User: The target is an ACT domain-containing protein from Desulfarculaceae.

Target sequence: MEKERVFVVVLGKDQKGIIAQVSGLLFKHGANIEDVQQKVMDGTFVMTMLVDISDSASGSAGLRDALEELAASMGLRVMLHNEAVIKAMHRI

Starting nanobody, numbered sequentially along the chain: QVQLQESGGGLVQPGGSLRLSCAASGDVSSIFSIGWYRQSPGKQRELVATIYSSGRIGHVYSVKGRFTISRENAKNAWYLQMNSLKPEDTGVYYCHALSFSFEESWGQGTQVTVSS

A model of the two together, with the target as the first chain:
């Protein structure tokens, strides 16, 4: 049994409902948010989340697809990075 | 609200094919995604495939390319094409809709039985 976590980065024009929509979608896909940081600078919204997807039937690929569709509907960008990949990049 | 009606289930021999249909009515413009789930005897309901309101096909799970999800653009209908059916594909297949407000709707389920 392996814990699987991803970093989710959301960015774009600040607007109402970003956190609510992203967190609601994550919940419906069986994901658990472990950490959230967000900042608004000069009208730009940036949010980074650490998300446990171990129990998600969708897996990281399914979650990426859903998040990309949601972000597109809001005019935002989303990036999803596997924690293991990020850790490998830091060993350069 | 969205209402879903499934059809196309039945009895089929191993190696055969079936096409399941899901017709939606009501507030269809609210649909974010359509998914097909299946529940085999003694197991939990599992996601098989997802298609989004944009028409983009999401990940297709655990059937090694034998199932294809599609949409009929003009009819508010979605399909699951199931080929090369095996006894382990036996179960009740459900259509599921998730709205942009995260309301869920389920169809009644349609039985698929694969046996000789």
């Amino acid at each position: 049994m392996e814990k699987e976590r991803v970093f989710v980065v959301v960015l774009g024009k600040d607007q109402k409902g970003i956190i609510a929509q992203v967190s609601g979608l994550l919940f419906k896909h069986g994901a658990n948010i472990e950490d959230v940081q967000q900042k608004v600078m000069d009208g730009t919204f940036v949010m980074t989340m650490l998300v446990d997807i171990s129990d998600s039937a969708s897996g990281s690929a399914g979650l990426r697809d859903a998040l990309e569709e949601l972000a597109a509907s809001m005019g935002l960008r989303v990036m999803l990075h596997n924690e293991a990949v990020i850790k490998a990049m830091h060993r350069i | 609200q969205v209402q879903l009606q499934e059809s196309g289930g039945g009895l089929v021999q191993p190696g055969g094919s079936l096409r399941l249909s899901c017709a939606a009515s009501g507030d269809v413009s609210s649909i974010f995604s359509i998914g097909w789930y299946r529940q085999s005897p003694g197991k939990q309901r599992e996601l098989v495939a997802t298609i989004y309101s944009s028409g983009r096909i999401g990940h297709v799970y655990s059937v090694k390319g034998r199932f294809t999800i599609s949409r009929e653009n003009a009819k508010n209908a979605w399909y699951l094409q199931m080929n090369s059916l095996k006894p382990e594909d036996t179960g009740v297949y459900y259509c599921h809709a998730l709205s942009f407000s995260f309301e869920e709707s389920w169809g009644q389920g349609t039985q698929v039985t694969v046996s000789s």

All the structures and binding effects discussed here come from computation, not measurement.

What do F32D and Y52F do to the nanobody?

Model: The modelled interaction gets much weaker, and the mutant has no reliable pose. In the parent sequence, F32 in CDR1 packs against the target's E69 and L70. Y52 in CDR2 lies against target D65, A66 and E69 and hydrogen-bonds to the A66 backbone. Aspartate brings negative charge to an acidic helix, while phenylalanine lacks tyrosine's hydroxyl, so either could be responsible.

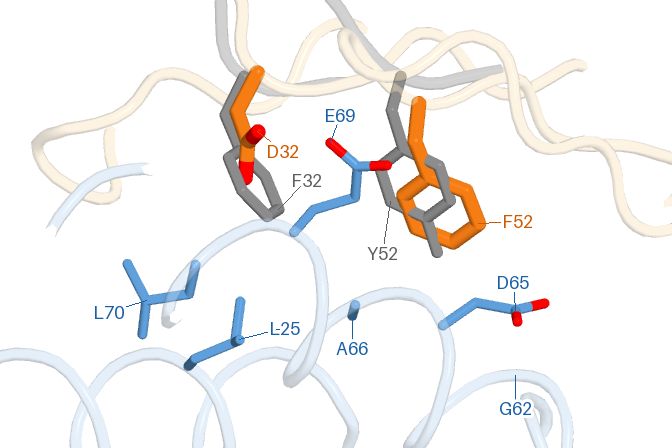
Y52F and F32D are overlaid on the parent's pose near target D65, A66, E69 and L70, with old side chains gray, new ones orange and target residues blue. Each close-up shows one of several predicted models, with close polar atoms joined by dashes; the description keeps to bonds found in a majority of the models.

User: What about F32H with R56H?

Model: This pair greatly weakens the predicted interaction, leaving no dependable placement. The parent's R56, in CDR2, forms salt bridges with target D65, E68 and E69. Histidine is shorter and mostly neutral, so it probably cannot replace them. At binder position 32, it also puts a more polar ring beside the target's L70.

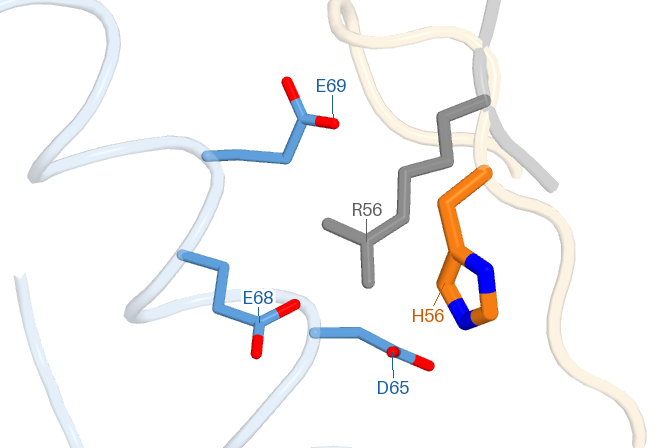
R56H is overlaid on the parent's pose beside target D65, E68 and E69.

User: And Y52L with I57A?

Model: The modelled interaction becomes far weaker, with no convincing pose. The binder's I57, in CDR2, has no steady target contact, so suspicion falls on Y52L, which removes both the ring and its hydrogen bond to target A66. An indirect effect of I57A remains possible.

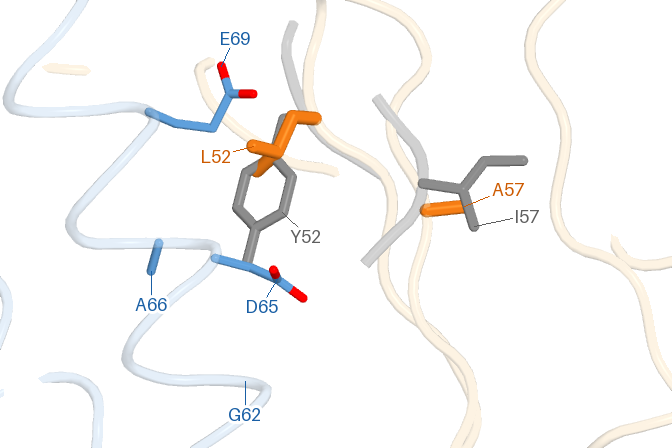
Y52L and I57A are overlaid on the parent's pose near target D65, A66 and E69.

User: Suppose Y52L is paired with S101T.

Model: Predicted binding is again much weaker, and the pose is uncertain. S101 in the binder's CDR3 makes no lasting contact with the target. Two different partners now give the same result, which points toward the shared loss of tyrosine.

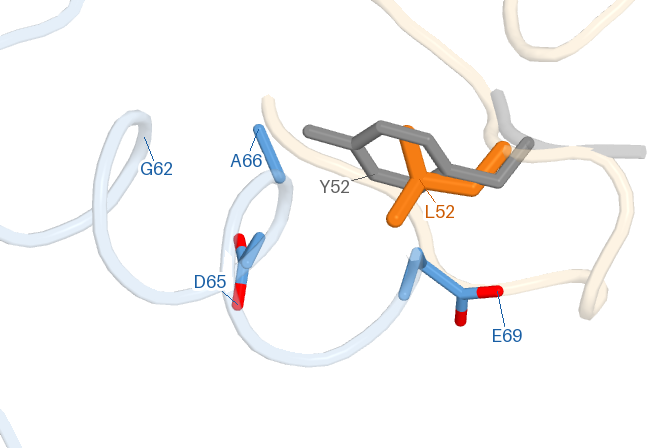
Y52L is overlaid on the parent's pose by target G62, D65, A66 and E69.

User: How do S53V and F102W fare?

Model: The modelled interaction gets much stronger, and this mutant becomes the parent sequence. In CDR3, F102 packs against target Q21, G24, L25 and K28. Tryptophan keeps those contacts, reaches L70 and adds a backbone hydrogen bond with K28, so its larger ring plausibly fills the space between the helices better.

In CDR2, V53 grazes target E69, where serine had no steady contact, and the neighbouring S54 gains a backbone hydrogen bond to E69. Both substitutions may contribute.

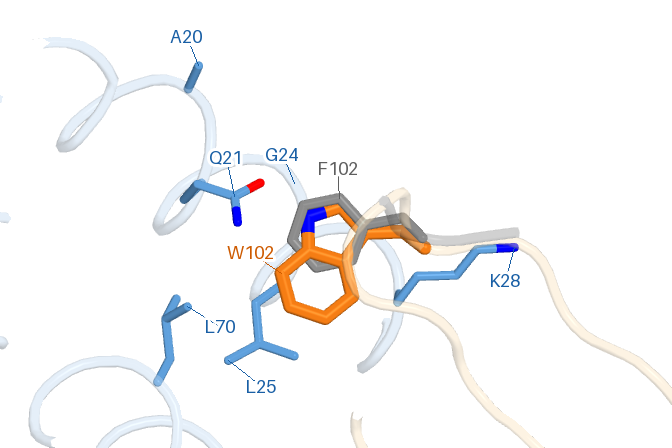
F102W is shown among target Q21, G24, L25, K28 and L70.

User: From that parent, what happens with Y52I and F100I?

Model: The interaction is predicted to be far weaker, without a trustworthy pose. The binder's F100, in CDR3, only brushes target Q21 and S73, whereas Y52 is closely engaged with the acidic helix. Isoleucine cannot supply tyrosine's flat ring or hydroxyl, making Y52I the likelier cause.

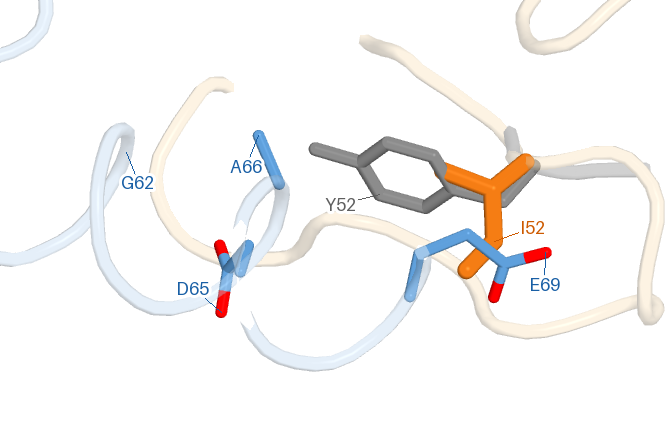
Y52I is overlaid on the parent's pose near target D65, A66 and E69.

User: What if Y52L comes with W102L?

Model: The modelled interaction weakens sharply, and no clear pose emerges. Leucine is probably too small to span the target surface from Q21 to L70 as W102 does. However, the other mutants carrying Y52L fare badly too, so this says little about position 102 itself.

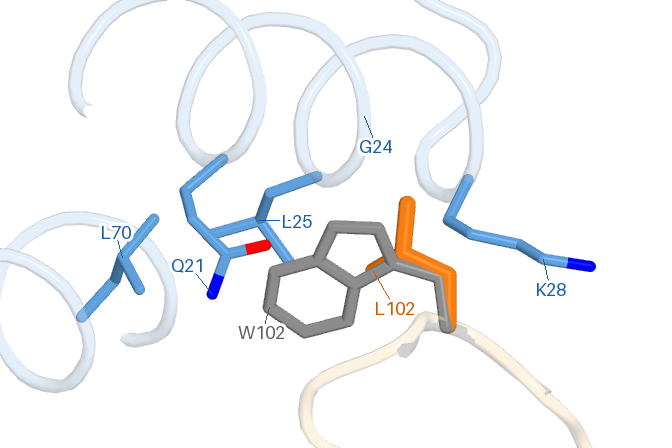
W102L is overlaid on the parent's pose among target Q21, G24, L25, K28 and L70.

User: What is the effect of S54G and R56E?

Model: They make the computed interaction much weaker, with no settled pose. In this parent, R56 forms salt bridges with target E68 and E69 and hydrogen-bonds to the D65 backbone. Glutamate would turn that attraction into repulsion. Glycine also removes the S54 side chain that hydrogen-bonds to target E69, and may loosen the loop.

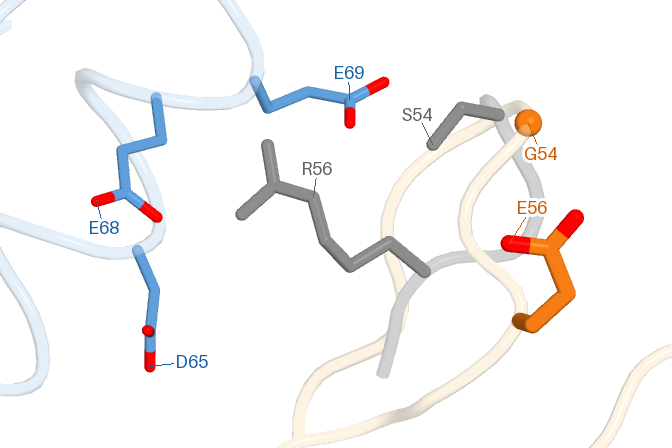
R56E and S54G are overlaid on the parent's pose beside target D65, E68 and E69.

User: How about Y52L and E104D?

Model: The model gives a far weaker interaction and cannot place the nanobody reliably. E104 in CDR3 forms a salt bridge with target K28, and aspartate keeps the charge on a shorter side chain. Its own effect cannot be read here, since Y52L again removes the hydrogen bond to target A66.

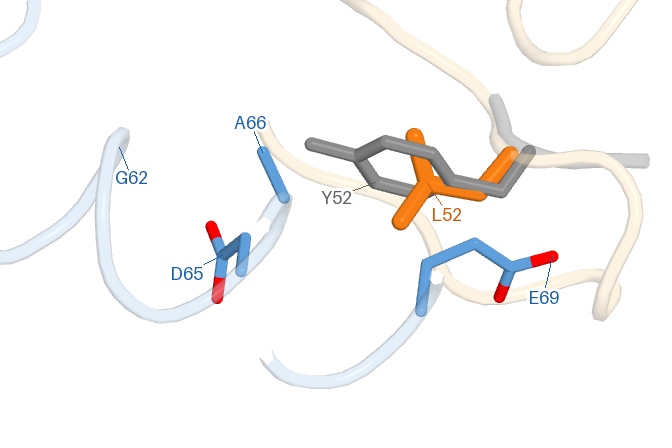
Y52L is overlaid on the parent's pose next to target D65, A66 and E69.

User: What do F32L and G58L do?

Model: Predicted binding gets much weaker, and the pose is unresolved. The binder's F32 now packs against target L25 as well as E69 and L70, and leucine may cover that patch less well. G58 in CDR2 just skims target D65, so a bulky replacement could crowd the interface or distort the loop.

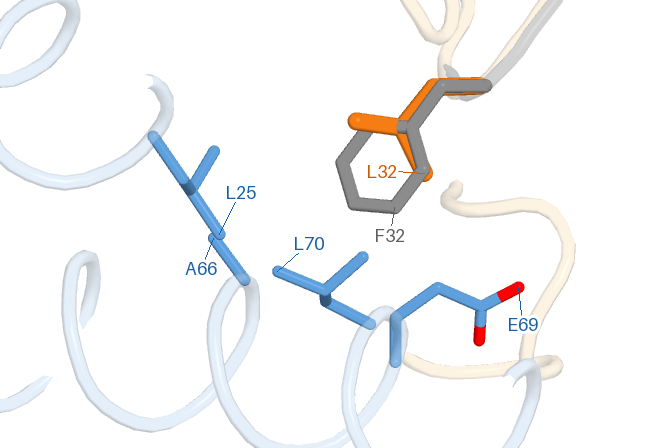
F32L is overlaid on the parent's pose near target L25, A66, E69 and L70.

User: And F32L with L98K?

Model: Here the modelled interaction is also far weaker, with no credible pose. The binder's L98, in CDR3, rests against target K28, so lysine would set two positive charges side by side. That may hurt, although the loss of the F32 ring, shared with the previous mutant, could be enough.

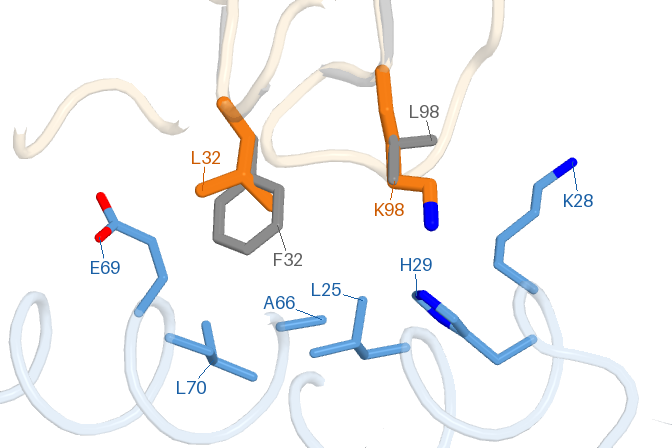
F32L and L98K are overlaid on the parent's pose by target L25, K28, E69 and L70.

User: What comes of V28I and E104D?

Model: The modelled interaction gets stronger, and both substitutions pass into the parent sequence. Binder position 28, in CDR1, has no steady target contact as either valine or isoleucine. D104 forms a salt bridge with target K28, just as E104 does. These contacts do not explain the gain, and neither substitution can be credited alone.

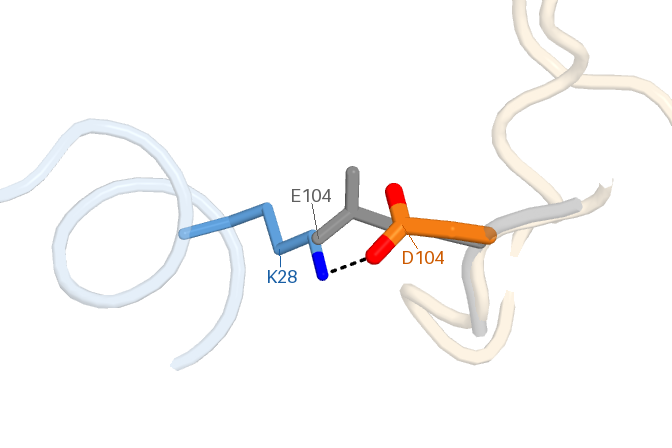
E104D is shown beside target K28.

User: On this parent, what about Y52L and V53D?

Model: A much weaker interaction is predicted, with no firm pose. Besides giving up the contacts of Y52, the mutant places an aspartate where V53 lightly touches target E69. Repulsion between the two acids could add to the damage.

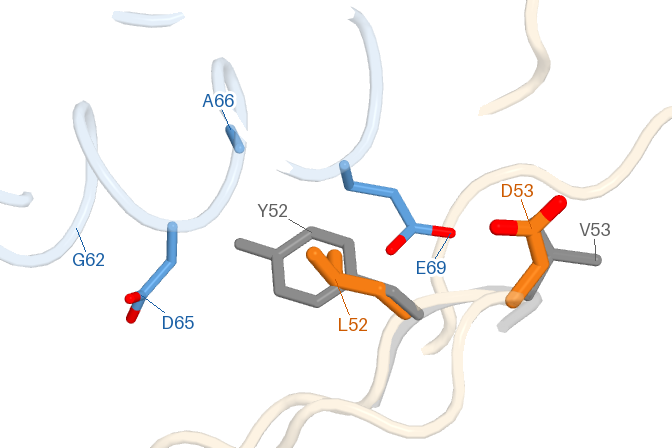
Y52L and V53D are overlaid on the parent's pose near target D65, A66 and E69.

User: How does the nanobody respond to Y52E and R56Q?

Model: Its modelled interaction becomes far weaker, and its placement is unclear. Glutamine cannot reproduce the salt bridges that R56 now makes with target D65 and E69, while Y52E puts an acid against those same residues. Both changes probably spoil the charge match between CDR2 and this helix.

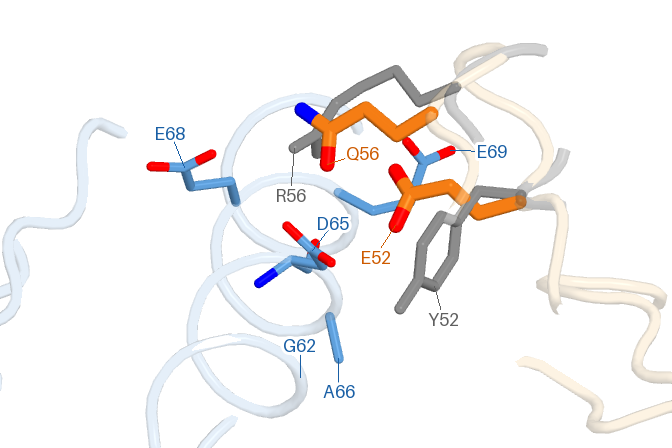
Y52E and R56Q are overlaid on the parent's pose beside target D65, A66, E68 and E69.

User: What about R56M and D104N?

Model: Together they greatly weaken the predicted interaction, and no reliable pose remains. Methionine is long like arginine and asparagine is shaped like aspartate, but both are neutral. The loss of salt bridges to target D65 and E69 on one side and K28 on the other is a likely explanation, though their shares cannot be separated.

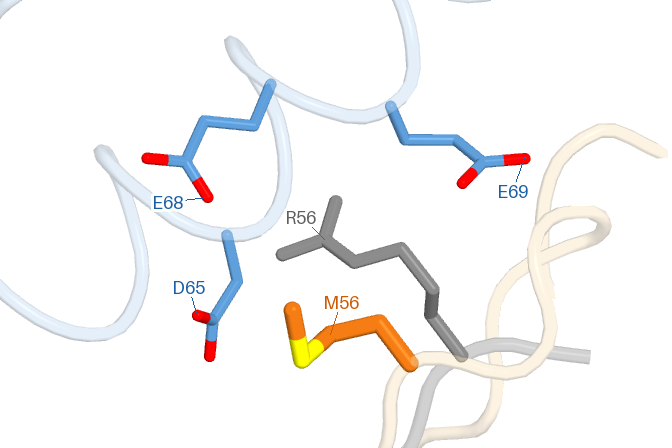
R56M is overlaid on the parent's pose by target D65, E68 and E69.

User: And Y52I with D104E?

Model: The modelled interaction gets much weaker, with no well-defined pose. D104E restores a glutamate that pairs with target K28 in earlier parents, so it seems unlikely to explain so large a drop. Losing the Y52 ring and its hydrogen bond to target A66 is the more probable cause.

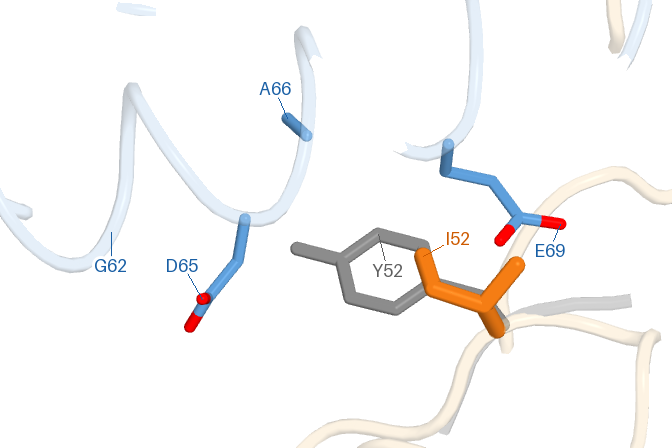
Y52I is overlaid on the parent's pose near target G62, D65, A66 and E69.

User: Which design comes out best, and what does this target want?

Model: The best carries V28I, S53V, F102W and E104D. Its predicted interaction is much stronger than the starting nanobody's, with moderate confidence in the interface.

Its sequence is: QVQLQESGGGLVQPGGSLRLSCAASGDISSIFSIGWYRQSPGKQRELVATIYVSGRIGHVYSVKGRFTISRENAKNAWYLQMNSLKPEDTGVYYCHALSFSWEDSWGQGTQVTVSS

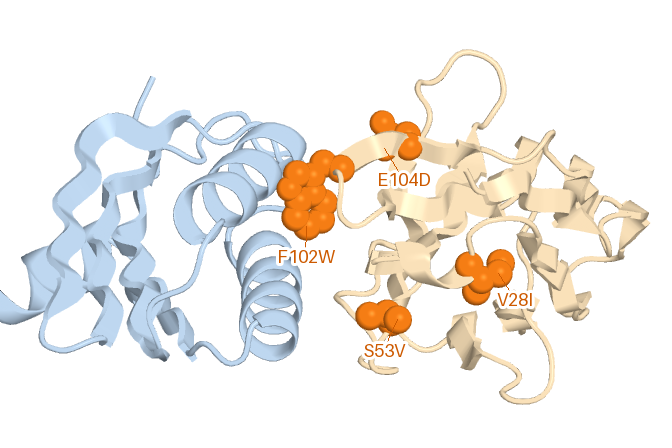
The whole final complex shows the target in pale blue, the binder in pale orange and the side chains that differ from the start as orange spheres.

The predictions favor aromatic side chains at three binder positions: F32 against target L25, A66, E69 and L70; Y52 along D65, A66 and E69, hydrogen-bonding to the A66 backbone; and W102 against Q21, G24, L25 and L70.

They also favor complementary polar groups. The target's acidic helix suits a positive R56 for D65 and E69, a hydroxyl-bearing S54 for E69, and the backbone hydrogen bond from H59 to D65. Target K28 suits an acid at binder position 104, with nonpolar L98 alongside.

The changes to avoid are replacing F32 or Y52, removing the charge of R56, and bringing acids toward target D65 and E69 or a positive charge toward K28. Because every mutant changes two residues, these preferences are inferred from recurring patterns, and the best supported is keeping tyrosine at binder position 52.